Target, bacterial acylphosphatase: MPELTETRRAFRIHGRVQGVGFRMWTYRTASELGLRGTVRNMPDGTVEVVAAGPLEALDRLRTLLHEGPPAAEVARVDETEPPAGDLPAGFEIR

Starting nanobody (VHH), numbered sequentially along the chain: QVQLQESGGGLVQPGGSLRLSCAASGFTINKYIMSWVRQAPGEGREWVSDIVKGSDITYYADSVKGRFTIARDNVKNTLYLLMDSLKSDDTAVYYCARLNGRGLFPGFYDYWGQGTQVTVSS

Co-folded model of the target and the binder:
């Protein structure tokens, strides 16, 4: 069996995305996809998502971030350079 | 009531092309993320492509990137999948599906079409 290849991606979510349950929704969604990483509110009003796992799961997360929870209004999802360093073993809200 | 009805499948030779259609009724497709998902015999469902609500942003599985194009016609309320350079590995039932926005729970896609068969063989 070949080793599972893990890829790291980072996303910045723009719109009405803070204070609407976006971080909890992301935690639940990424965990169901088997991804590890973090989600946090940024001072500029955006949400940062850093995720690692299989490429297909990351592709699914990228699409789902355009939806978000019912109260969110996502205007744009930018893929950004993922930070170096260790990620948590699971998915965490920060 | 929401319905999705696929058409356009068939038998093609390797290297051939097909265009799948998915006629939607009971909702406006531009207000939802819409997807194509396929299922080969004896296999699980495999995501193929998405088109994001209210935009022309599209995503593709690596296995189809550069060969398939998803498109939406908001006047006809119809989703398309243009498939070029077809390979035997593309043989599957192709479904269109509407994303419900609630993650991976039962109802990740809340409505599915009945599917259309695509068979690629020499």
């Amino acid at each position: 069996m070949p080793e599972l290849t893990e890829t790291r991606r980072a996303f910045r979510i723009h719109g009405r995305v803070q204070g609407v349950g976006f971080r909890m929704w992301t935690y639940r969604t990424a965990s169901e996809l088997g991804l590890r990483g973090t989600v946090r509110n940024m001072p500029d009003g955006t949400v940062e998502v850093v995720a690692a796992g299989p490429l297909e799961a990351l592709d699914r997360l990228r699409t789902l971030l355009h939806e978000g929870p019912p109260a969110a209004e996502v205007a744009r999802v930018d893929e950004t350079e993922p930070p170096a360093g260790d990620l948590p073993a699971g998915f965490e809200i920060r | 009531q929401v319905q999705l009805q696929e058409s356009g499948g068939g038998l093609v030779q390797p290297g051939g092309s097909l265009r799948l259609s998915c006629a939607a009724s009971g909702f406006t497709i531009n207000k939802y993320i819409m997807s194509w998902v396929r299922q080969a015999p004896g296999e699980g469902r495999e995501w193929v492509s998405d088109i994001v609500k209210g935009s022309d942003i599209t995503y593709y599985a690596d296995s189809v990137k550069g060969r398939f194009t998803i498109a939406r016609d908001n006047v006809k309320n119809t989703l398309y999948l243009l498939m070029d350079s077809l390979k035997s590995d593309d043989t599957a039932v192709y479904y269109c599906a509407r994303l419900n926005g609630r993650g991976l729970f039962p109802g990740f896609y809340d409505y599915w079409g009945q599917g259309t068969q695509v068979t690629v063989s020499s």

All structures and binding effects described here came from computation, and none was measured.

## Mutant 1: L99V+G101A

L99V+G101A, both in CDR3, was predicted to strengthen binding. L99 had rested against target L64, whereas the shorter V99 met target T63; position 101 stayed marginal, near target E67. The pose shifted, bringing binder L104 onto target L64 and binder F108 onto target T63. This repacking may explain the gain, though neither substitution was tested alone. The pair became the reference.

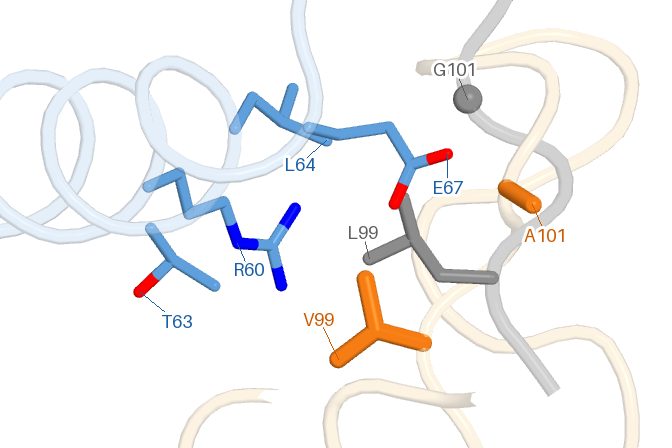
L99V+G101A beside target R60, T63, L64 and E67, with old side chains gray, new ones orange and target residues blue. Each close-up shows one of several predicted models, with close polar atoms joined by dashes; a bond that most other predictions lack is treated as absent in the text.

## Mutant 2: Y32R+G54N

With Y32R+G54N, the modelled interface improved. Neither position 32 in CDR1 nor 54 in CDR2 held a lasting contact with the target, before or after. Binder I33 gained contact with target H66, which suggested an indirect effect, but the contacts explained little else. Both substitutions were carried forward.

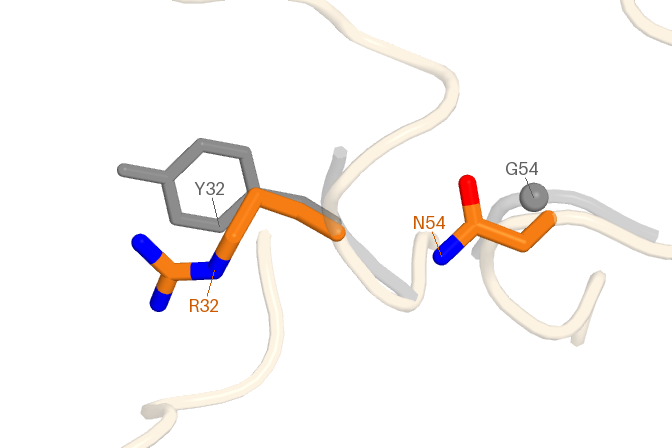
Y32R+G54N, with no target residue near enough to be drawn.

## Mutant 3: V52I+F108G

V52I+F108G left predicted binding about the same. In CDR2, I52 lay against target H66 as valine had. In CDR3, F108 had covered target R60, T63 and L64, while glycine only grazed R60. In the shifted pose, binder V99 lost target T63, and binder L104 lost target E32 and L33. Possibly offsetting this, binder D50 settled against T63, and binder Y109 leaned on R60 and hydrogen-bonded to it. The reference was unchanged.

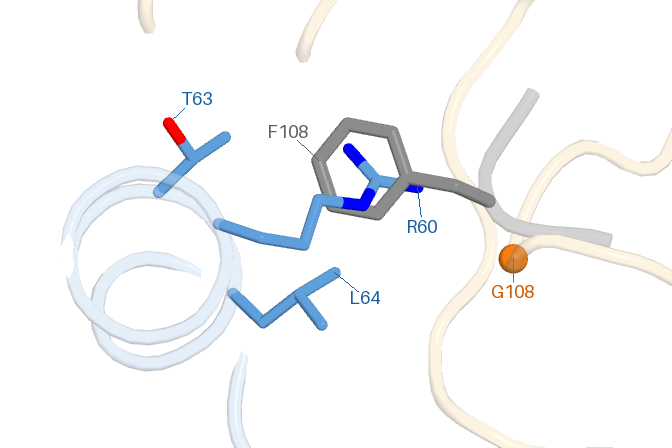
The F108G substitution of this pair, with target R60, T63 and L64.

## Mutant 4: F108G

F108G alone was predicted to weaken binding and was not kept. Glycine replaced none of the ring's contacts with target R60, T63 and L64. The pose moved, and although binder D50 gained packing against T63, binder V99 lost it and binder L104 came away from target L33 and L64. Comparison with mutant 3 suggested that V52I had compensated there for the missing ring.

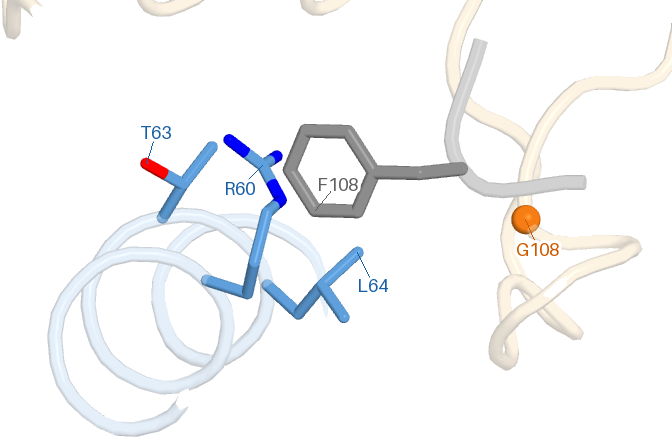
F108G near target R60, T63 and L64.

## Mutant 5: I33V+L104T

The modelled interface deteriorated sharply with I33V+L104T. In the reference, I33 in CDR1 touched target T63 and H66, and L104 in CDR3 touched target E32, L33 and L64. The mutant could not be placed reliably, so its contacts were unknown. Trimming one hydrophobic side chain and making another smaller and polar may have cost too much packing, but the effects could not be separated. Both were dropped.

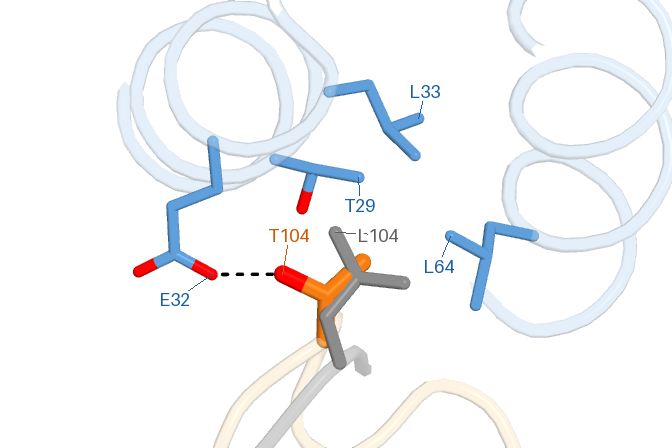
L104T with target T29, E32, L33 and L64.

## Mutant 6: D50Y+G103D

D50Y+G103D was predicted to weaken binding greatly. D50 in CDR2 had hydrogen-bonded to target T63, and G103 in CDR3 had just brushed target L64. No dependable binding geometry emerged. A bulky tyrosine might not fit where aspartate did, and a carboxylate near leucine could also be costly; either could have been responsible. The reference stood.

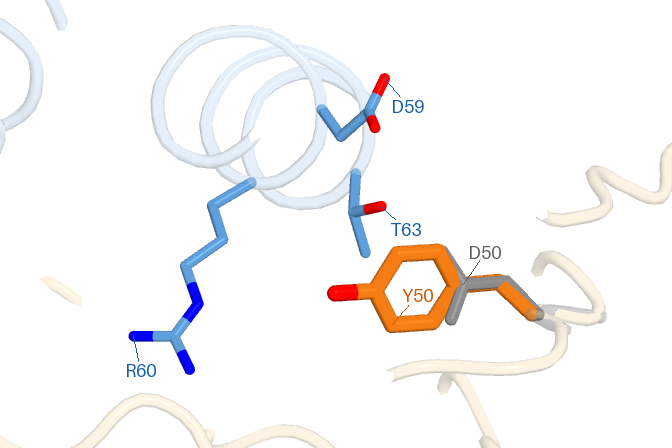
D50Y laid onto the reference pose, with target D59, R60 and T63.

## Mutant 7: V52N

V52N caused a large deterioration of the modelled interface and was discarded. V52 had sat against target H66, and with asparagine the binder's placement became uncertain. Since the two side chains are similar in size, the likely cause was the exchange of a nonpolar surface against the histidine ring for an amide that needs hydrogen-bond partners.

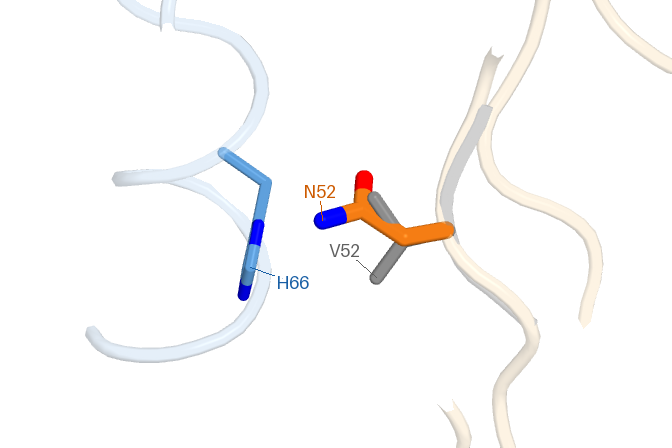
V52N superimposed on the reference pose beside target H66.

## Mutant 8: I57L

Predicted binding weakened with I57L in CDR2. Isoleucine had made steady contact with target H66, which leucine hardly reached. These residues are isomers and similarly hydrophobic, so the position of the branch probably determined how well each met the histidine. I57 stayed in the reference.

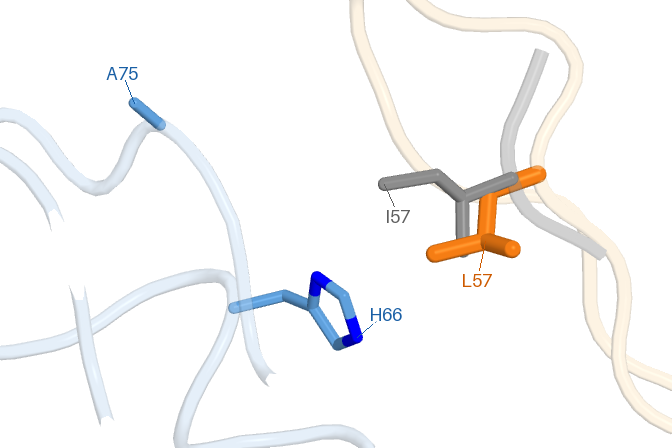
I57L with target H66 and A75.

## Mutant 9: Y59V

Y59V was predicted to weaken binding substantially. Y59 in CDR2 had lain along target R62 and H66 and formed a hydrogen bond to H66. Valine instead touched target R60 and T63, with the binder in a different pose. The tyrosine's reach and hydrogen bond apparently helped to set the binder's orientation, and it was retained.

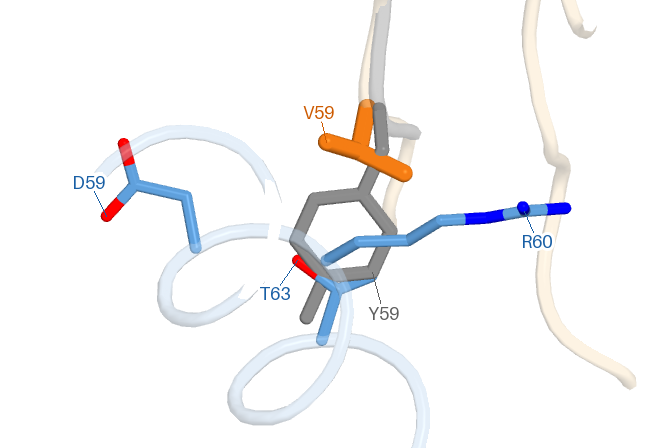
Y59V with target D59, R60 and T63, the reference binder laid onto the mutant's pose.

## Mutant 10: L104V

L104V improved the modelled interface. Valine kept leucine's contacts with target E32 and L33 but no longer reached target L64. Binder D50 gained packing against target T63, while binder I33 lost target H66 and binder V99 lost T63. These changes did not obviously add up to a gain, although a compact hydrophobic residue may have seated CDR3 more comfortably. This mutant became the reference.

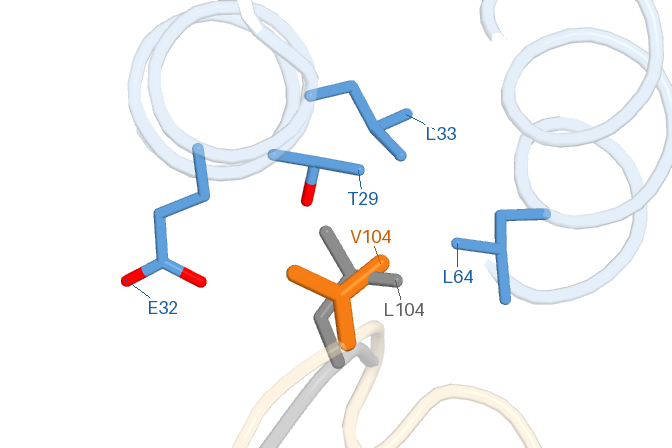
L104V among target T29, E32, L33 and L64.

## Mutant 11: N100H

With N100H in CDR3, predicted binding became much weaker. Asparagine and histidine each made only glancing contact with target L64, and no other contact changed. The contacts therefore left this large effect unexplained. N100 was kept.

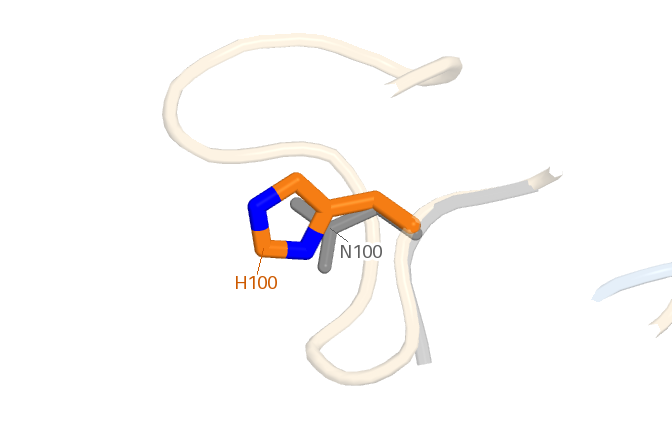
N100H, with no target residue within drawing distance.

## Mutant 12: Y59M+F105M

Y59M+F105M made the modelled interface deteriorate markedly. M59 still lay against target R62 and H66 but lacked the hydrogen bond to H66. In CDR3, M105 engaged target E32 more fully than phenylalanine had, and binder I33 regained H66. The missing tyrosine ring and hydrogen bond were plausible causes, though a cost from F105M could not be excluded. Neither substitution was adopted.

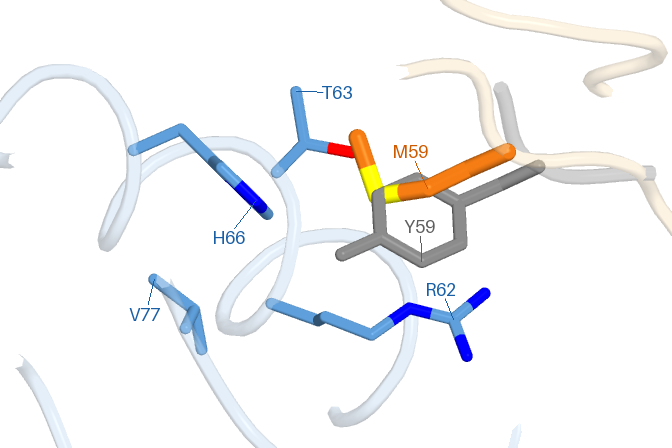
Y59M with target R62, T63, H66 and V77.

## Mutant 13: Y59W+A101R

Y59W+A101R was predicted to weaken binding severely. Tryptophan preserved contact with target R62 and H66 without the hydrogen bond, and R101 rested on target E67 as A101 did in the reference. Binder I33 gained H66, but binder W47, D50 and I57 lost their packing against target D59, T63 and H66, respectively. The larger ring may have disturbed its neighbours, although its effect was not separable from the arginine's. The reference did not change.

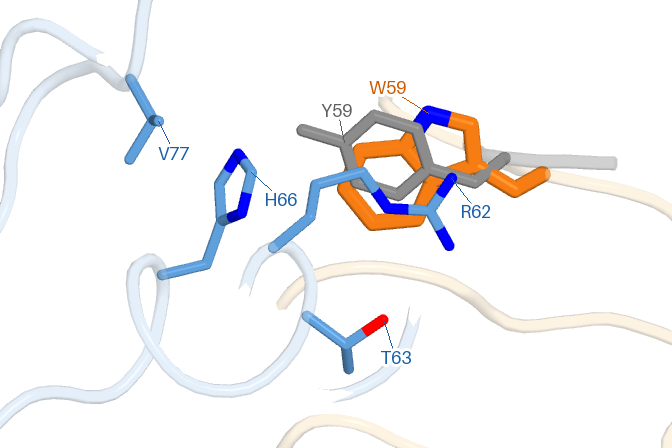
Y59W with target R62, T63, H66 and V77.

## Mutant 14: Y109F

The modelled interface deteriorated with Y109F in CDR3. Tyrosine's faint contact with target R60 disappeared, and binder framework residue W47 lost target D59. The deleted hydroxyl may have offered the arginine a polar partner: Y109 had hydrogen-bonded to R60 in the starting design, though not in the reference. The substitution was set aside.

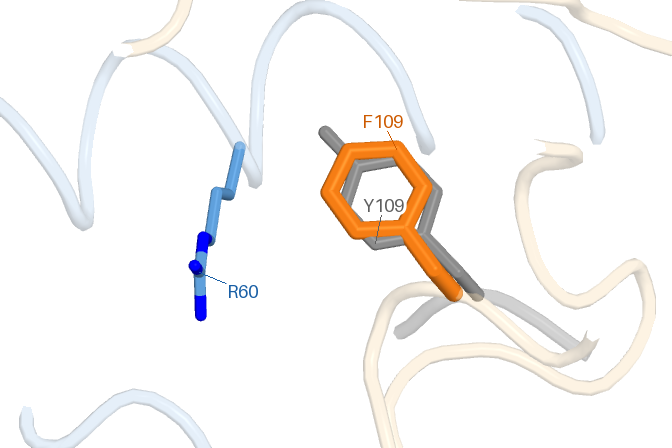
Y109F beside target R60.

## Mutant 15: I33L+V104R

For I33L+V104R, predicted binding weakened steeply. I33 had contacted target T63, and V104 target E32 and L33; the mutant gave no trustworthy pose to compare. Arginine could in principle pair with E32, but its length and charge may have been unsuitable next to target L33. Altered branching at binder position 33 was another possible cause. Neither change was carried forward.

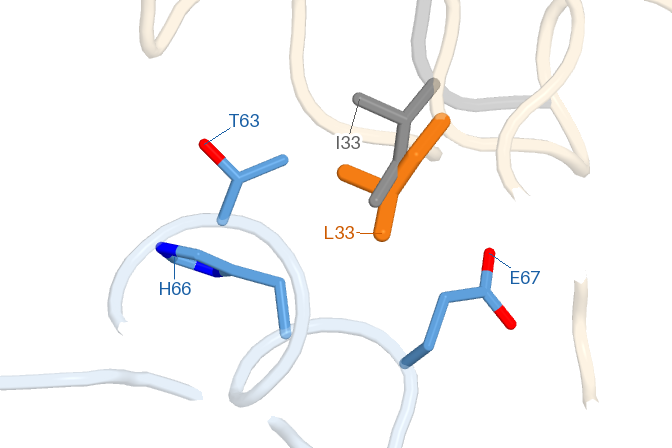
I33L with target T63, H66 and E67.

## Mutant 16: G103S

G103S was predicted to weaken binding. Glycine had only skimmed target L64, and serine made no persistent contact. So small a contact change explained little. Glycine allows backbone angles that other residues disfavor, and CDR3 may have needed that freedom, which would also fit the mutant containing G103D. G103 remained.

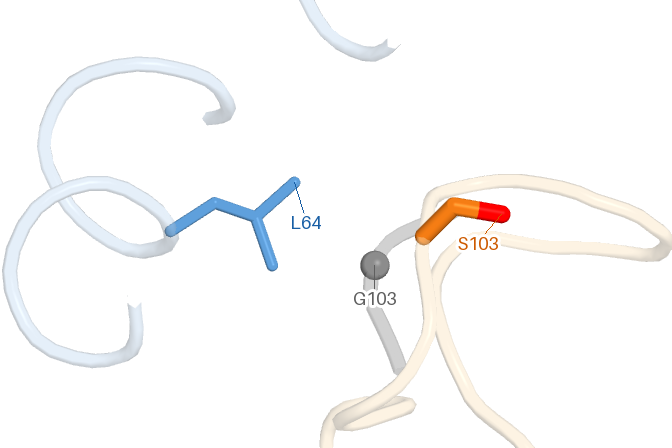
G103S near target L64.

## Mutant 17: F105L+F108G

F105L+F108G brought a large deterioration in the modelled interface. L105 stayed at the fringe of target E32, like the phenylalanine before it, while G108 gave up target R60, T63 and L64. A new hydrogen bond from binder Y109 to R60 did not make up the difference. The contacts pointed toward position 108, without isolating it. The pair was rejected.

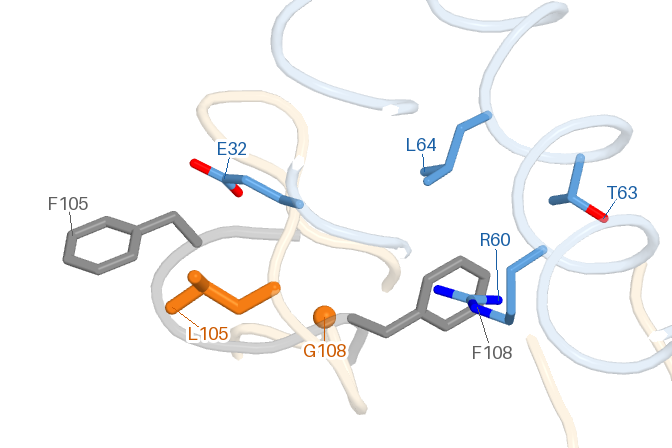
F105L+F108G with target E32, R60, T63 and L64.

## Mutant 18: F108G

F108G, this time in the reference carrying V104, was predicted to weaken binding greatly. Its contacts with target R60, T63 and L64 vanished again, and the pose shifted. Binder W47 met R60, binder D50 formed a salt bridge with it, and binder F105 moved onto target E32, but binder V104 lost target E32 and L33. Removing the ring was thus enough for a large loss without F105L. F108 was retained.

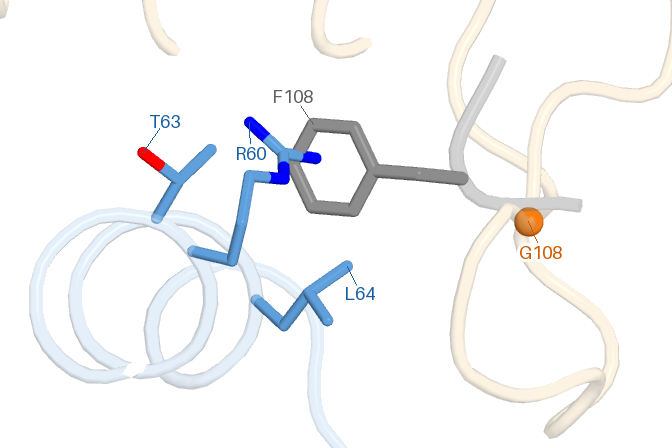
F108G in the V104 background, with target R60, T63 and L64.

## Mutant 19: V52I

V52I alone was predicted to strengthen binding. Isoleucine contacted target H66 just as valine had, with no changes elsewhere. Its extra carbon probably filled the space beside the histidine better, an inference consistent with the compensation in mutant 3 and the loss with polar V52N. The substitution entered the reference.

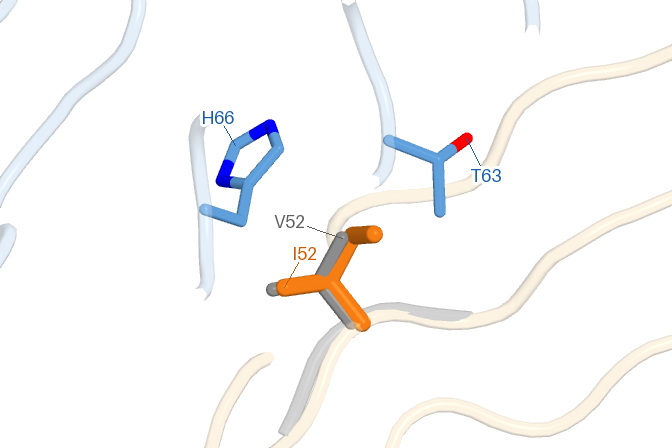
V52I with target T63 and H66.

## Final design

Mutant 19 was the best design overall, carrying Y32R+V52I+G54N+L99V+G101A+L104V. Its interface was modelled with confidence and was greatly improved over that of the starting nanobody.

Final sequence: QVQLQESGGGLVQPGGSLRLSCAASGFTINKRIMSWVRQAPGEGREWVSDIIKNSDITYYADSVKGRFTIARDNVKNTLYLLMDSLKSDDTAVYYCARVNARGVFPGFYDYWGQGTQVTVSS

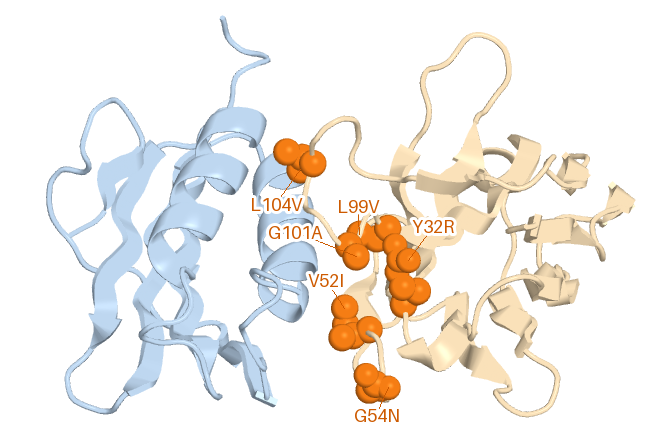
The final complex, with the target pale blue, the binder pale orange and side chains that differ from the start as orange spheres.

## What the predictions favored

The predictions favored a binder that covered the target helix from D59 to E67. Target H66 was surrounded by binder I52, I57 and Y59. Positions 52 and 57 did best with hydrophobic, β-branched isoleucine, and 59 with tyrosine, the only residue tried there that hydrogen-bonded to H66. The large aromatic side chain of binder F108 spanned target R60, T63 and L64, while compact, nonpolar V104 suited target E32 and L33.

Around these, binder I33 and D50 met target T63, with D50 supplying a hydrogen bond; both were changed only in pairs, so their individual requirements remained uncertain. Binder W47 against target D59 and the salt bridge from binder K53 to target E67 completed the interface, but neither binder residue was substituted.

The predictions argued against asparagine at 52, leucine at 57, replacing Y59, histidine at 100, adding a side chain at 103, and removing the F108 ring or the Y109 hydroxyl. Polar or charged residues at 104 also fared poorly, though only alongside changes at 33. At the contacting positions, modest adjustments of nonpolar side-chain size gave the predicted gains.